# Designing a minibinder for PTS sugar transporter subunit IIA

The target is PTS sugar transporter subunit IIA from Devosia sp.

Target sequence: MELADILAEDAVLDCTGVTSKRQLFDILSKKASEITGKDQNDILAAIAGREELGSTGLGNGIAIPHGKLNGLKGVTAVFARLDTPIDFDAVDDQPVDVVIMLLAPVGAGADHLKALSRVAR

Starting binder sequence: DDEDEEEEEEARTIRFLASFFRAVLALFRRRFRERLKEAAKNGKEKKATRRYIKQYKRMQQFMIQIMLEFFEDDEQ

Structure prediction before any mutation:
Amino acid sequence: MELADILAEDAVLDCTGVTSKRQLFDILSKKASEITGKDQNDILAAIAGREELGSTGLGNGIAIPHGKLNGLKGVTAVFARLDTPIDFDAVDDQPVDVVIMLLAPVGAGADHLKALSRVAR
Amino acid sequence: DDEDEEEEEEARTIRFLASFFRAVLALFRRRFRERLKEAAKNGKEKKATRRYIKQYKRMQQFMIQIMLEFFEDDEQ
């Protein structure tokens, strides 16, 4: 399964004129609300709340804002490419121009987590 | 029947995330190759390679942390 097969065409954004993390989160939350039917403000609170615990800017121009929501059936992803990189407080102090937001359902099983932890090692 | 559908949805979620993270790592590797070309022009290939290895390990750990966050029980 390739990246293009993973993302729906309407879940890929080419953003122009984005200058701040907050503006970006507003855009991502709006798109995800359109895709999932979930309230935009709930989505924004989830990803901004996670970001407050520590930047989700991974380095090399990439960030993965993420959060959990009630009522989702599965993982939702929204890809955004920014025409101008923005400051994201990434771990390597590089600005970010590729952003992939992930939303997951609340209440996924803990037994799968243990199995995944073992595989990742 | 309904429980079988939930188990299939969870399995689909895990497969999606695994494929997604592989694609992100591939993108990261592609961007590193471009940075390596620039570092070579300035004689800084060794420094760039050390940073890449550190960043790659952090990305793997971050992806594991995302999985932990997504599948943790919310009773805290």

Every structure and binding outcome here is a computed prediction, with no affinity measurement behind it.

## Helix 1 and the edges of the interface

Q: What does F20->I do in the binder's first helix?

A: It is predicted to strengthen binding. F20 lies against the target's I100 and L102, while isoleucine keeps only L102. However, binder L17 now reaches L102 too, and binder V24 meets the target's L3 and I62. The smaller side chain may let the helix settle closer to this nonpolar surface. This variant becomes the baseline, the best design so far, on which further changes are made.

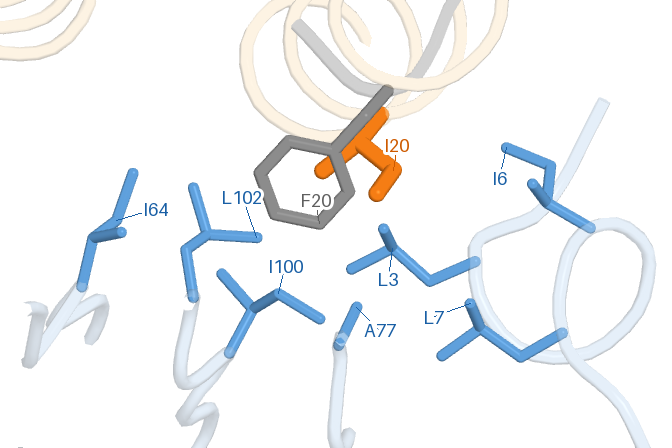
F20->I near target I100 and L102, with the old side chain gray, the new one orange and target residues blue. These views use one predicted model apiece and draw its polar contacts as dashes; some don't hold up in repeat predictions, and the text doesn't count them.

Q: How does D2->E, at the start of the binder's helix 1, compare?

A: Predicted binding is about the same. Neither acidic side chain makes a lasting contact with the target, so the baseline keeps D2.

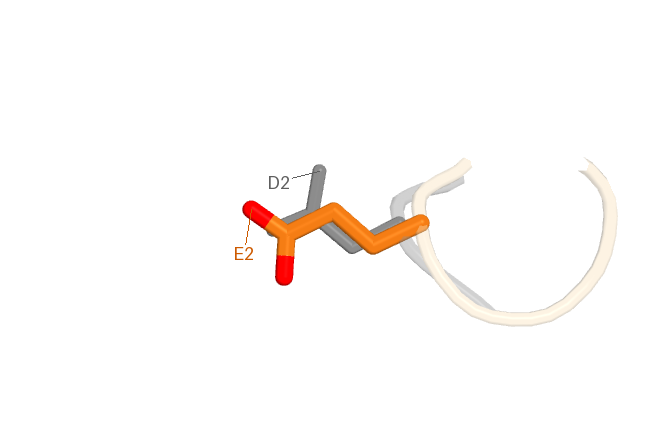
D2->E, with no target residue near enough to draw.

Q: What happens when the binder takes R31->L in helix 1, F71->T in helix 2 and D74->Y in the tail?

A: The combination is predicted to weaken binding greatly. R31 hydrogen-bonds to the backbone of target N60 and forms a salt bridge with target D97, and leucine can do neither. F71 rests on the target's A108 and H112, whereas threonine only grazes A108 to A110. Y74 loses a faint contact with target K68. Losing the arginine is a plausible cause, but no change is tested alone. All are dropped.

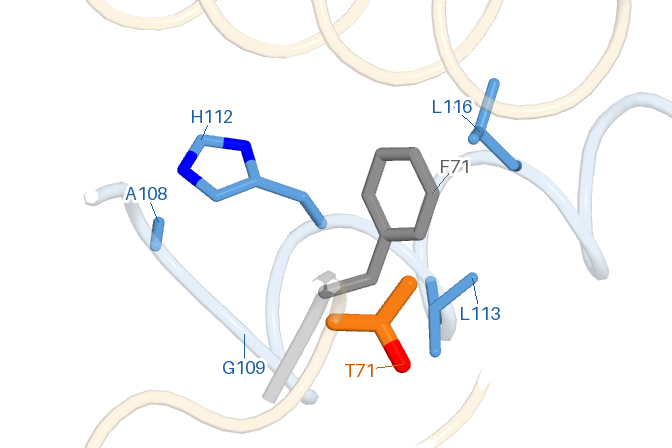
F71->T beside target A108, G109 and H112.

Q: What follows from Q55->L in the binder's helix 2?

A: The prediction hardly moves. Glutamine brushes target D92, and leucine sits more fully against it. A nonpolar side chain probably gains little beside a charged one. The baseline is unchanged.

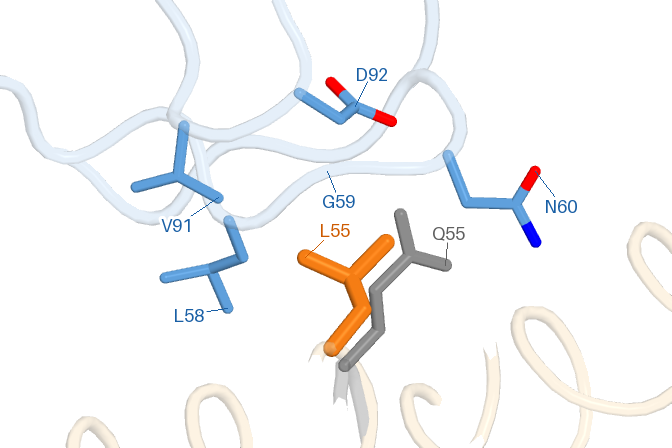
Q55->L near target V91 and D92.

## The nonpolar patch around target L102

Q: What is the effect of F21->A in the binder's helix 1?

A: Binding is predicted to weaken. The ring of F21 covers target L102, which alanine cannot reach. Binder L17 also loses L102, and binder V24 loses target L3, suggesting that the ring helps seat its neighbours. F21 stays.

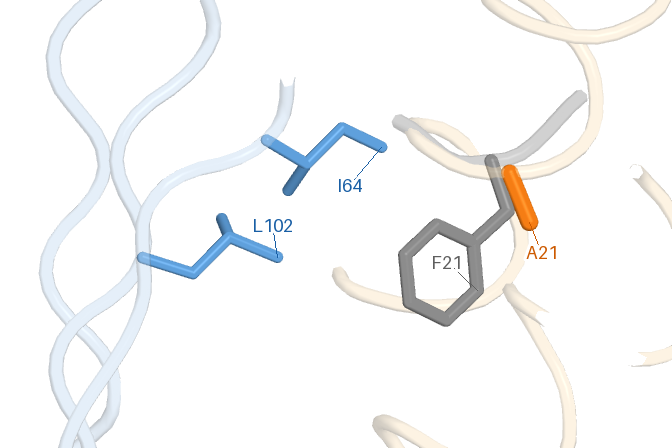
F21->A near target I64 and L102.

Q: And V24->M, one turn along the same helix?

A: This change is predicted to weaken binding. Valine touches the target's L3 and I62, and methionine adds I64 and I100. The extra contacts do not explain the result, though a longer, more flexible side chain may be cramped here. The baseline retains valine.

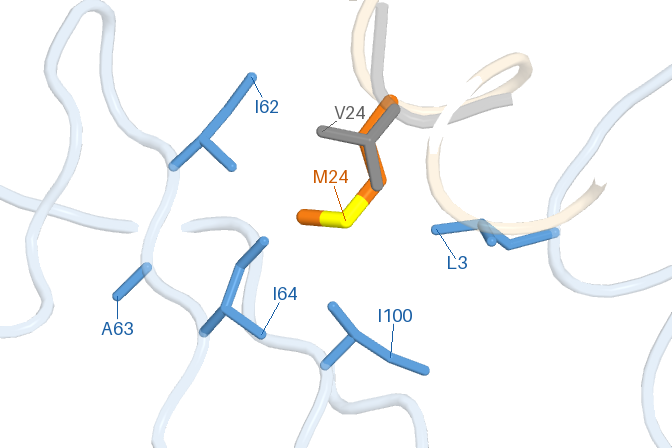
V24->M among target L3, I62, I64 and I100.

Q: How does the binder fare with F70->H, near the end of helix 2?

A: The model predicts weaker binding. Phenylalanine spans the target's H66, K68, L102 and A104, but histidine holds only A104. Its smaller, more polar ring seems a poor match for this site. Binder E10 also comes close to target D111, pairing like charges. F70 remains.

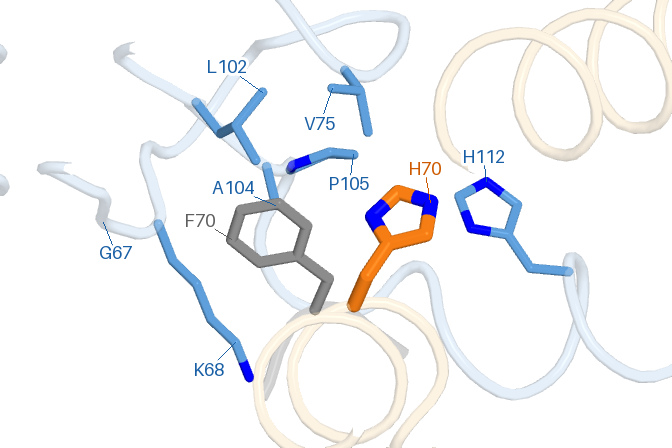
F70->H near target K68, L102 and A104.

## Contacts along both helices

Q: What comes of placing tyrosines in the binder through F16->Y, F62->Y and E69->Y?

A: Together they are predicted to weaken binding. In helix 1, Y16 keeps the target's I6 and V75 but loses L7 and A77. In helix 2, Y62 stays on target L58 while trading T56 and H66 for V91. Y69 lies against target R50 and H66, giving up glutamate's salt bridge to the former and hydrogen bond to the latter. A hydroxyl may be unwelcome in the nonpolar site at 16, but the effects cannot be separated. None is kept.

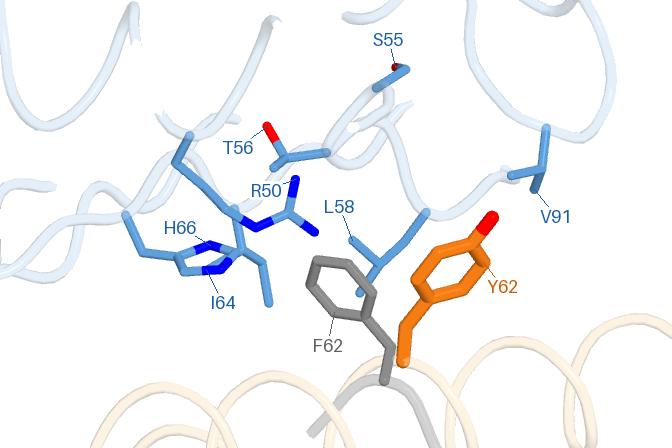
F62->Y near target T56, L58, H66 and V91.

Q: What about L27->I in the binder's helix 1, with Q55->L and F71->L in helix 2?

A: This set is predicted to strengthen binding. I27 sits more lightly on the target's I62 and V98 than leucine does, L55 leans on target D92, and L71 gives up target A108 and H112. Elsewhere, binder V24 gains target I100, binder M59 gains I62 and binder F70 gains V75. Binder T13 and L17 lose V75, and the salt bridge from binder E69 to target R50 disappears.

The helices may be settling into a better overall fit. Q55->L makes little difference alone, and no single change can take the credit. All three enter the baseline.

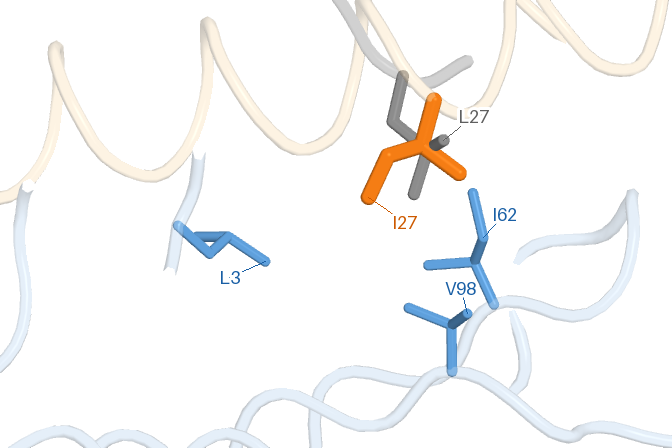
L27->I near target L3, I62 and V98.

Q: How do A23->W, V24->Y and F28->Q affect the binder's helix 1?

A: They are predicted to weaken binding sharply. Alanine touches target L3, and W23 extends to F79, V98 and I100 as well. Y24 keeps target I62 but swaps L3 and I100 for I64. Q28 stays on the target's N60 and I62 and adds a hydrogen bond to the G59 backbone. Meanwhile, binder L55, M59 and I66 each lose a partner. The new rings may wedge the surfaces apart, in keeping with V24->M, although the cause is not isolated. The variant is set aside.

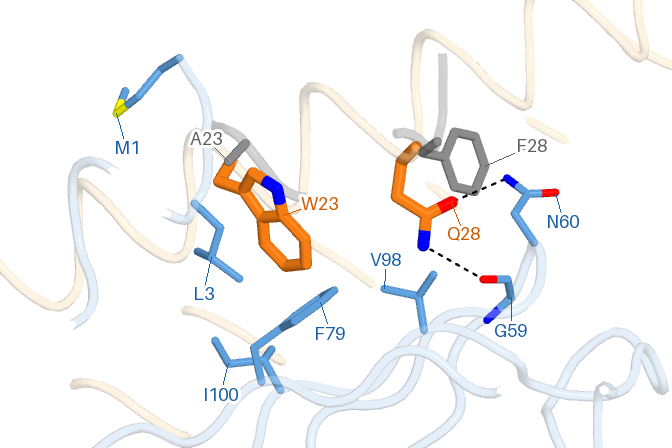
A23->W and F28->Q near target L3, N60, F79 and V98.

Q: Does E75->N in the binder's tail matter?

A: Predicted binding stays roughly level. Glutamate only skims target R118, and asparagine has no stable partner, so this charge appears to contribute little. E75 stays in the baseline.

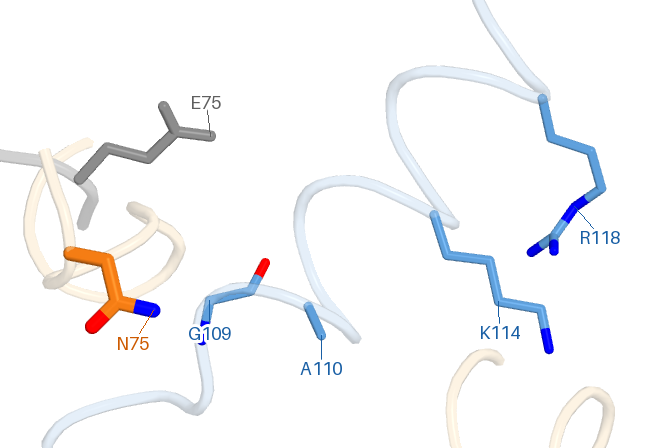
E75->N near target K114 and R118.

## The site beside target I6 and V75

Q: What does F16->G do in the binder's helix 1?

A: It is predicted to weaken binding by a large margin. F16 nestles among the target's I6, L7, V75 and A77. Glycine loses them all, the binder shifts on the target, and binder F70 slips off V75 and L103. The ring probably serves as an anchor, and glycine may also loosen the helix. The change is not adopted.

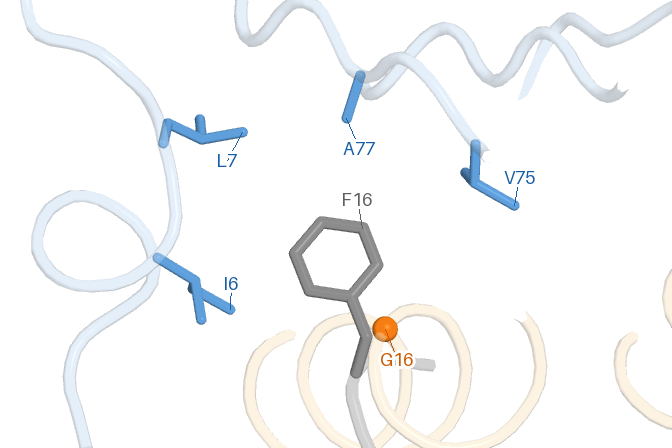
F16->G beside target I6, L7, V75 and A77.

Q: What if the same position takes F16->K?

A: Weaker binding is predicted, though the loss is smaller than with glycine. Lysine hydrogen-bonds to the backbone of target V75 but does not reproduce the ring's packing. One polar bond seems insufficient to replace that nonpolar cover, so the baseline keeps F16.

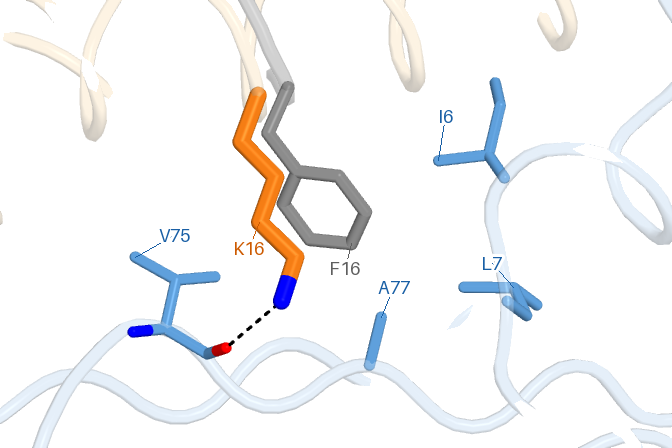
F16->K beside target I6, L7, V75 and A77.

## Helix 2 and the start of the chain

Q: How does the binder respond to F62->T in helix 2?

A: Its predicted binding is essentially unchanged. Phenylalanine touches the target's T56, L58 and H66, and threonine only L58. The ring's additional contacts apparently count for little. With no gain, the baseline stands.

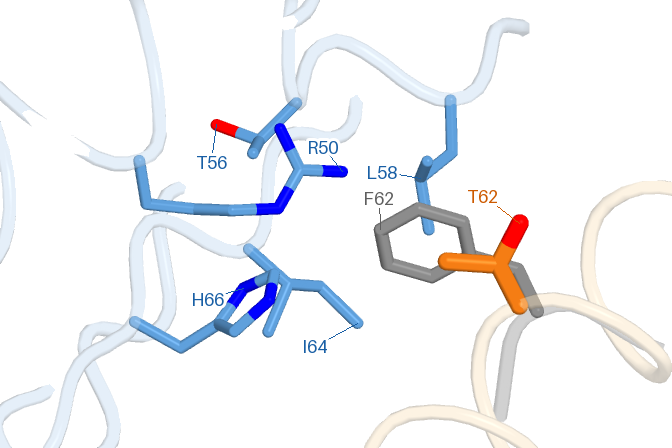
F62->T near target T56, L58 and H66.

Q: What is the result of L55->I in the same helix?

A: The swap is predicted to weaken binding. Both side chains rest on target D92, so the contacts offer no explanation. Isoleucine branches next to the backbone and may suit this helical position less well than leucine or glutamine. L55 is retained.

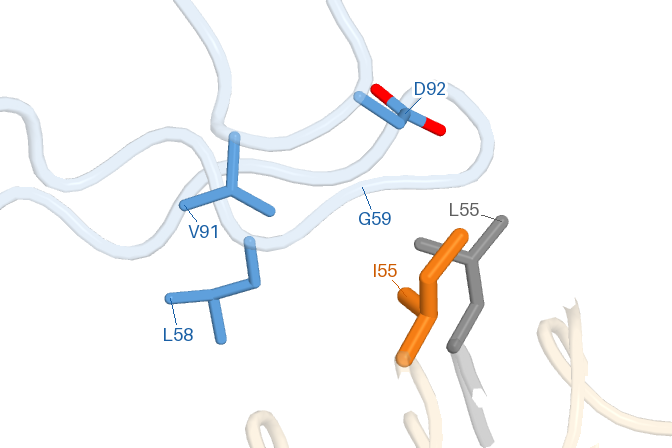
L55->I near target V91 and D92.

Q: And M59->P, a turn further along?

A: Binding is expected to weaken. Methionine lies across the target's L58 and I62, while proline just reaches L58. Proline also lacks the backbone NH that bonds a helix together, which may explain why binder F62 loses target H66 and binder F70 loses V75. M59 stays.

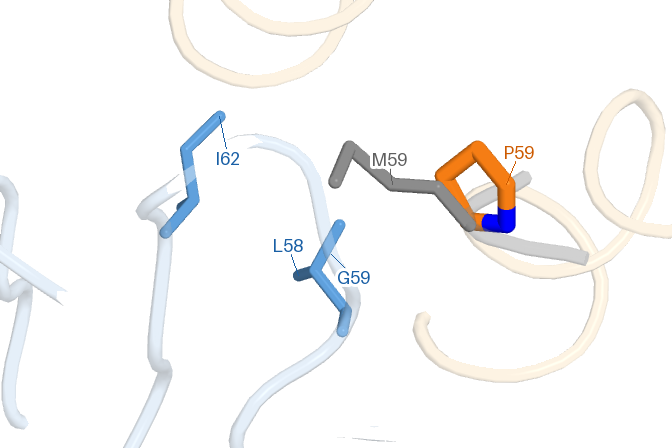
M59->P near target L58, G59 and I62.

Q: What do D1->S and D2->E at the binder's start do together with E69->D in helix 2?

A: They leave predicted binding about where it is. Positions 1 and 2 have no lasting target contact before or after. D69 preserves the backbone hydrogen bond to target K68, which needs no particular side-chain length. A salt bridge appears between binder R30 and the target's own E2, without evident benefit. The changes are not carried forward.

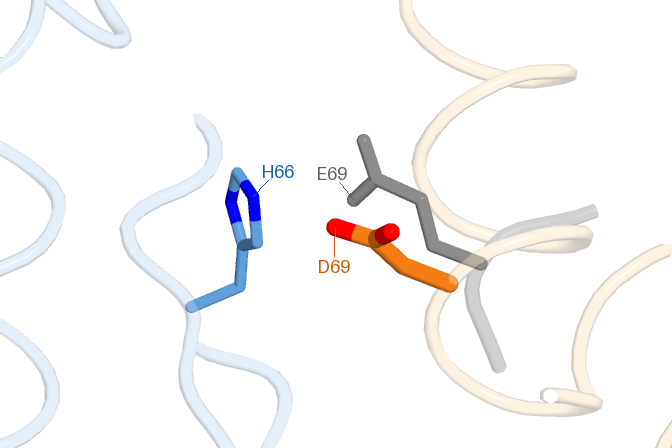
E69->D near target H66.

Q: What happens with M63->W in the binder's helix 2?

A: The change is predicted to weaken binding severely. Methionine lightly touches target I64, and tryptophan presses on both I64 and L102. At the same time, binder F21 loses L102 and binder M59 loses target I62. The bulky ring appears to displace better-fitting neighbours, and M63 is kept.

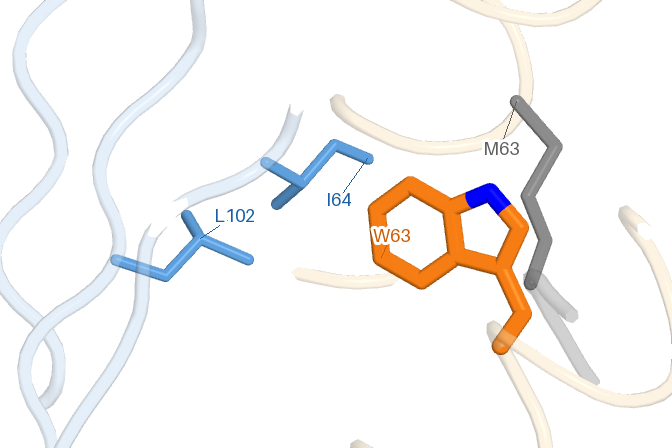
M63->W near target I64 and L102.

## The whole interface

The best design carries F20->I, L27->I, Q55->L and F71->L. It is predicted to bind far more strongly than the starting binder, and its interface is modelled with confidence.

Final binder sequence: DDEDEEEEEEARTIRFLASIFRAVLAIFRRRFRERLKEAAKNGKEKKATRRYIKLYKRMQQFMIQIMLEFLEDDEQ

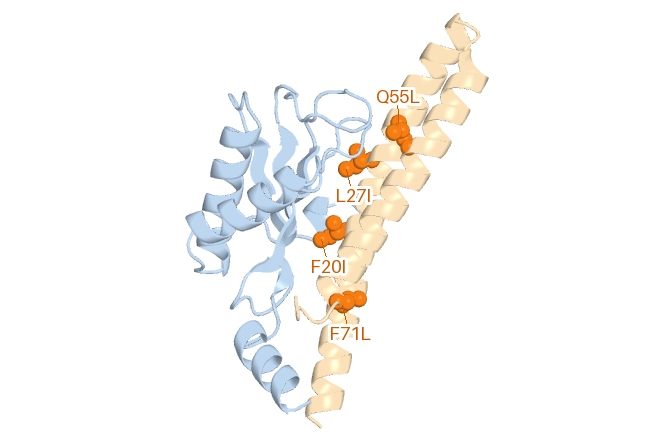
The final complex, with the target pale blue, the binder pale orange and side chains that differ from the start as orange spheres.

The predictions favor a closely fitted nonpolar face. Phenylalanine is the preferred choice tested at binder position 16, against target I6, L7, V75 and A77; at 21, against L102; and at 70, between H66, K68 and the region around L102. Between these rings, moderate size is favored: isoleucine at 20, valine at 24, and methionine at 59 and 63.

At the polar edge, the favored design keeps binder F28 on target N60 and binder R31 on N60 and D97, although neither is tested alone. Leucine suits binder position 55 better than isoleucine, while I27 and L71 are supported only as part of a combination. Binder positions 1, 2, 62, 69 and 75 tolerate some substitutions.

The predictions argue against removing the rings at 16, 21 or 70 or making them polar, adding bulk at 24 or 63, and putting proline at 59. A side chain that touches more of this target is not necessarily favored, especially when its neighbours lose their own contacts.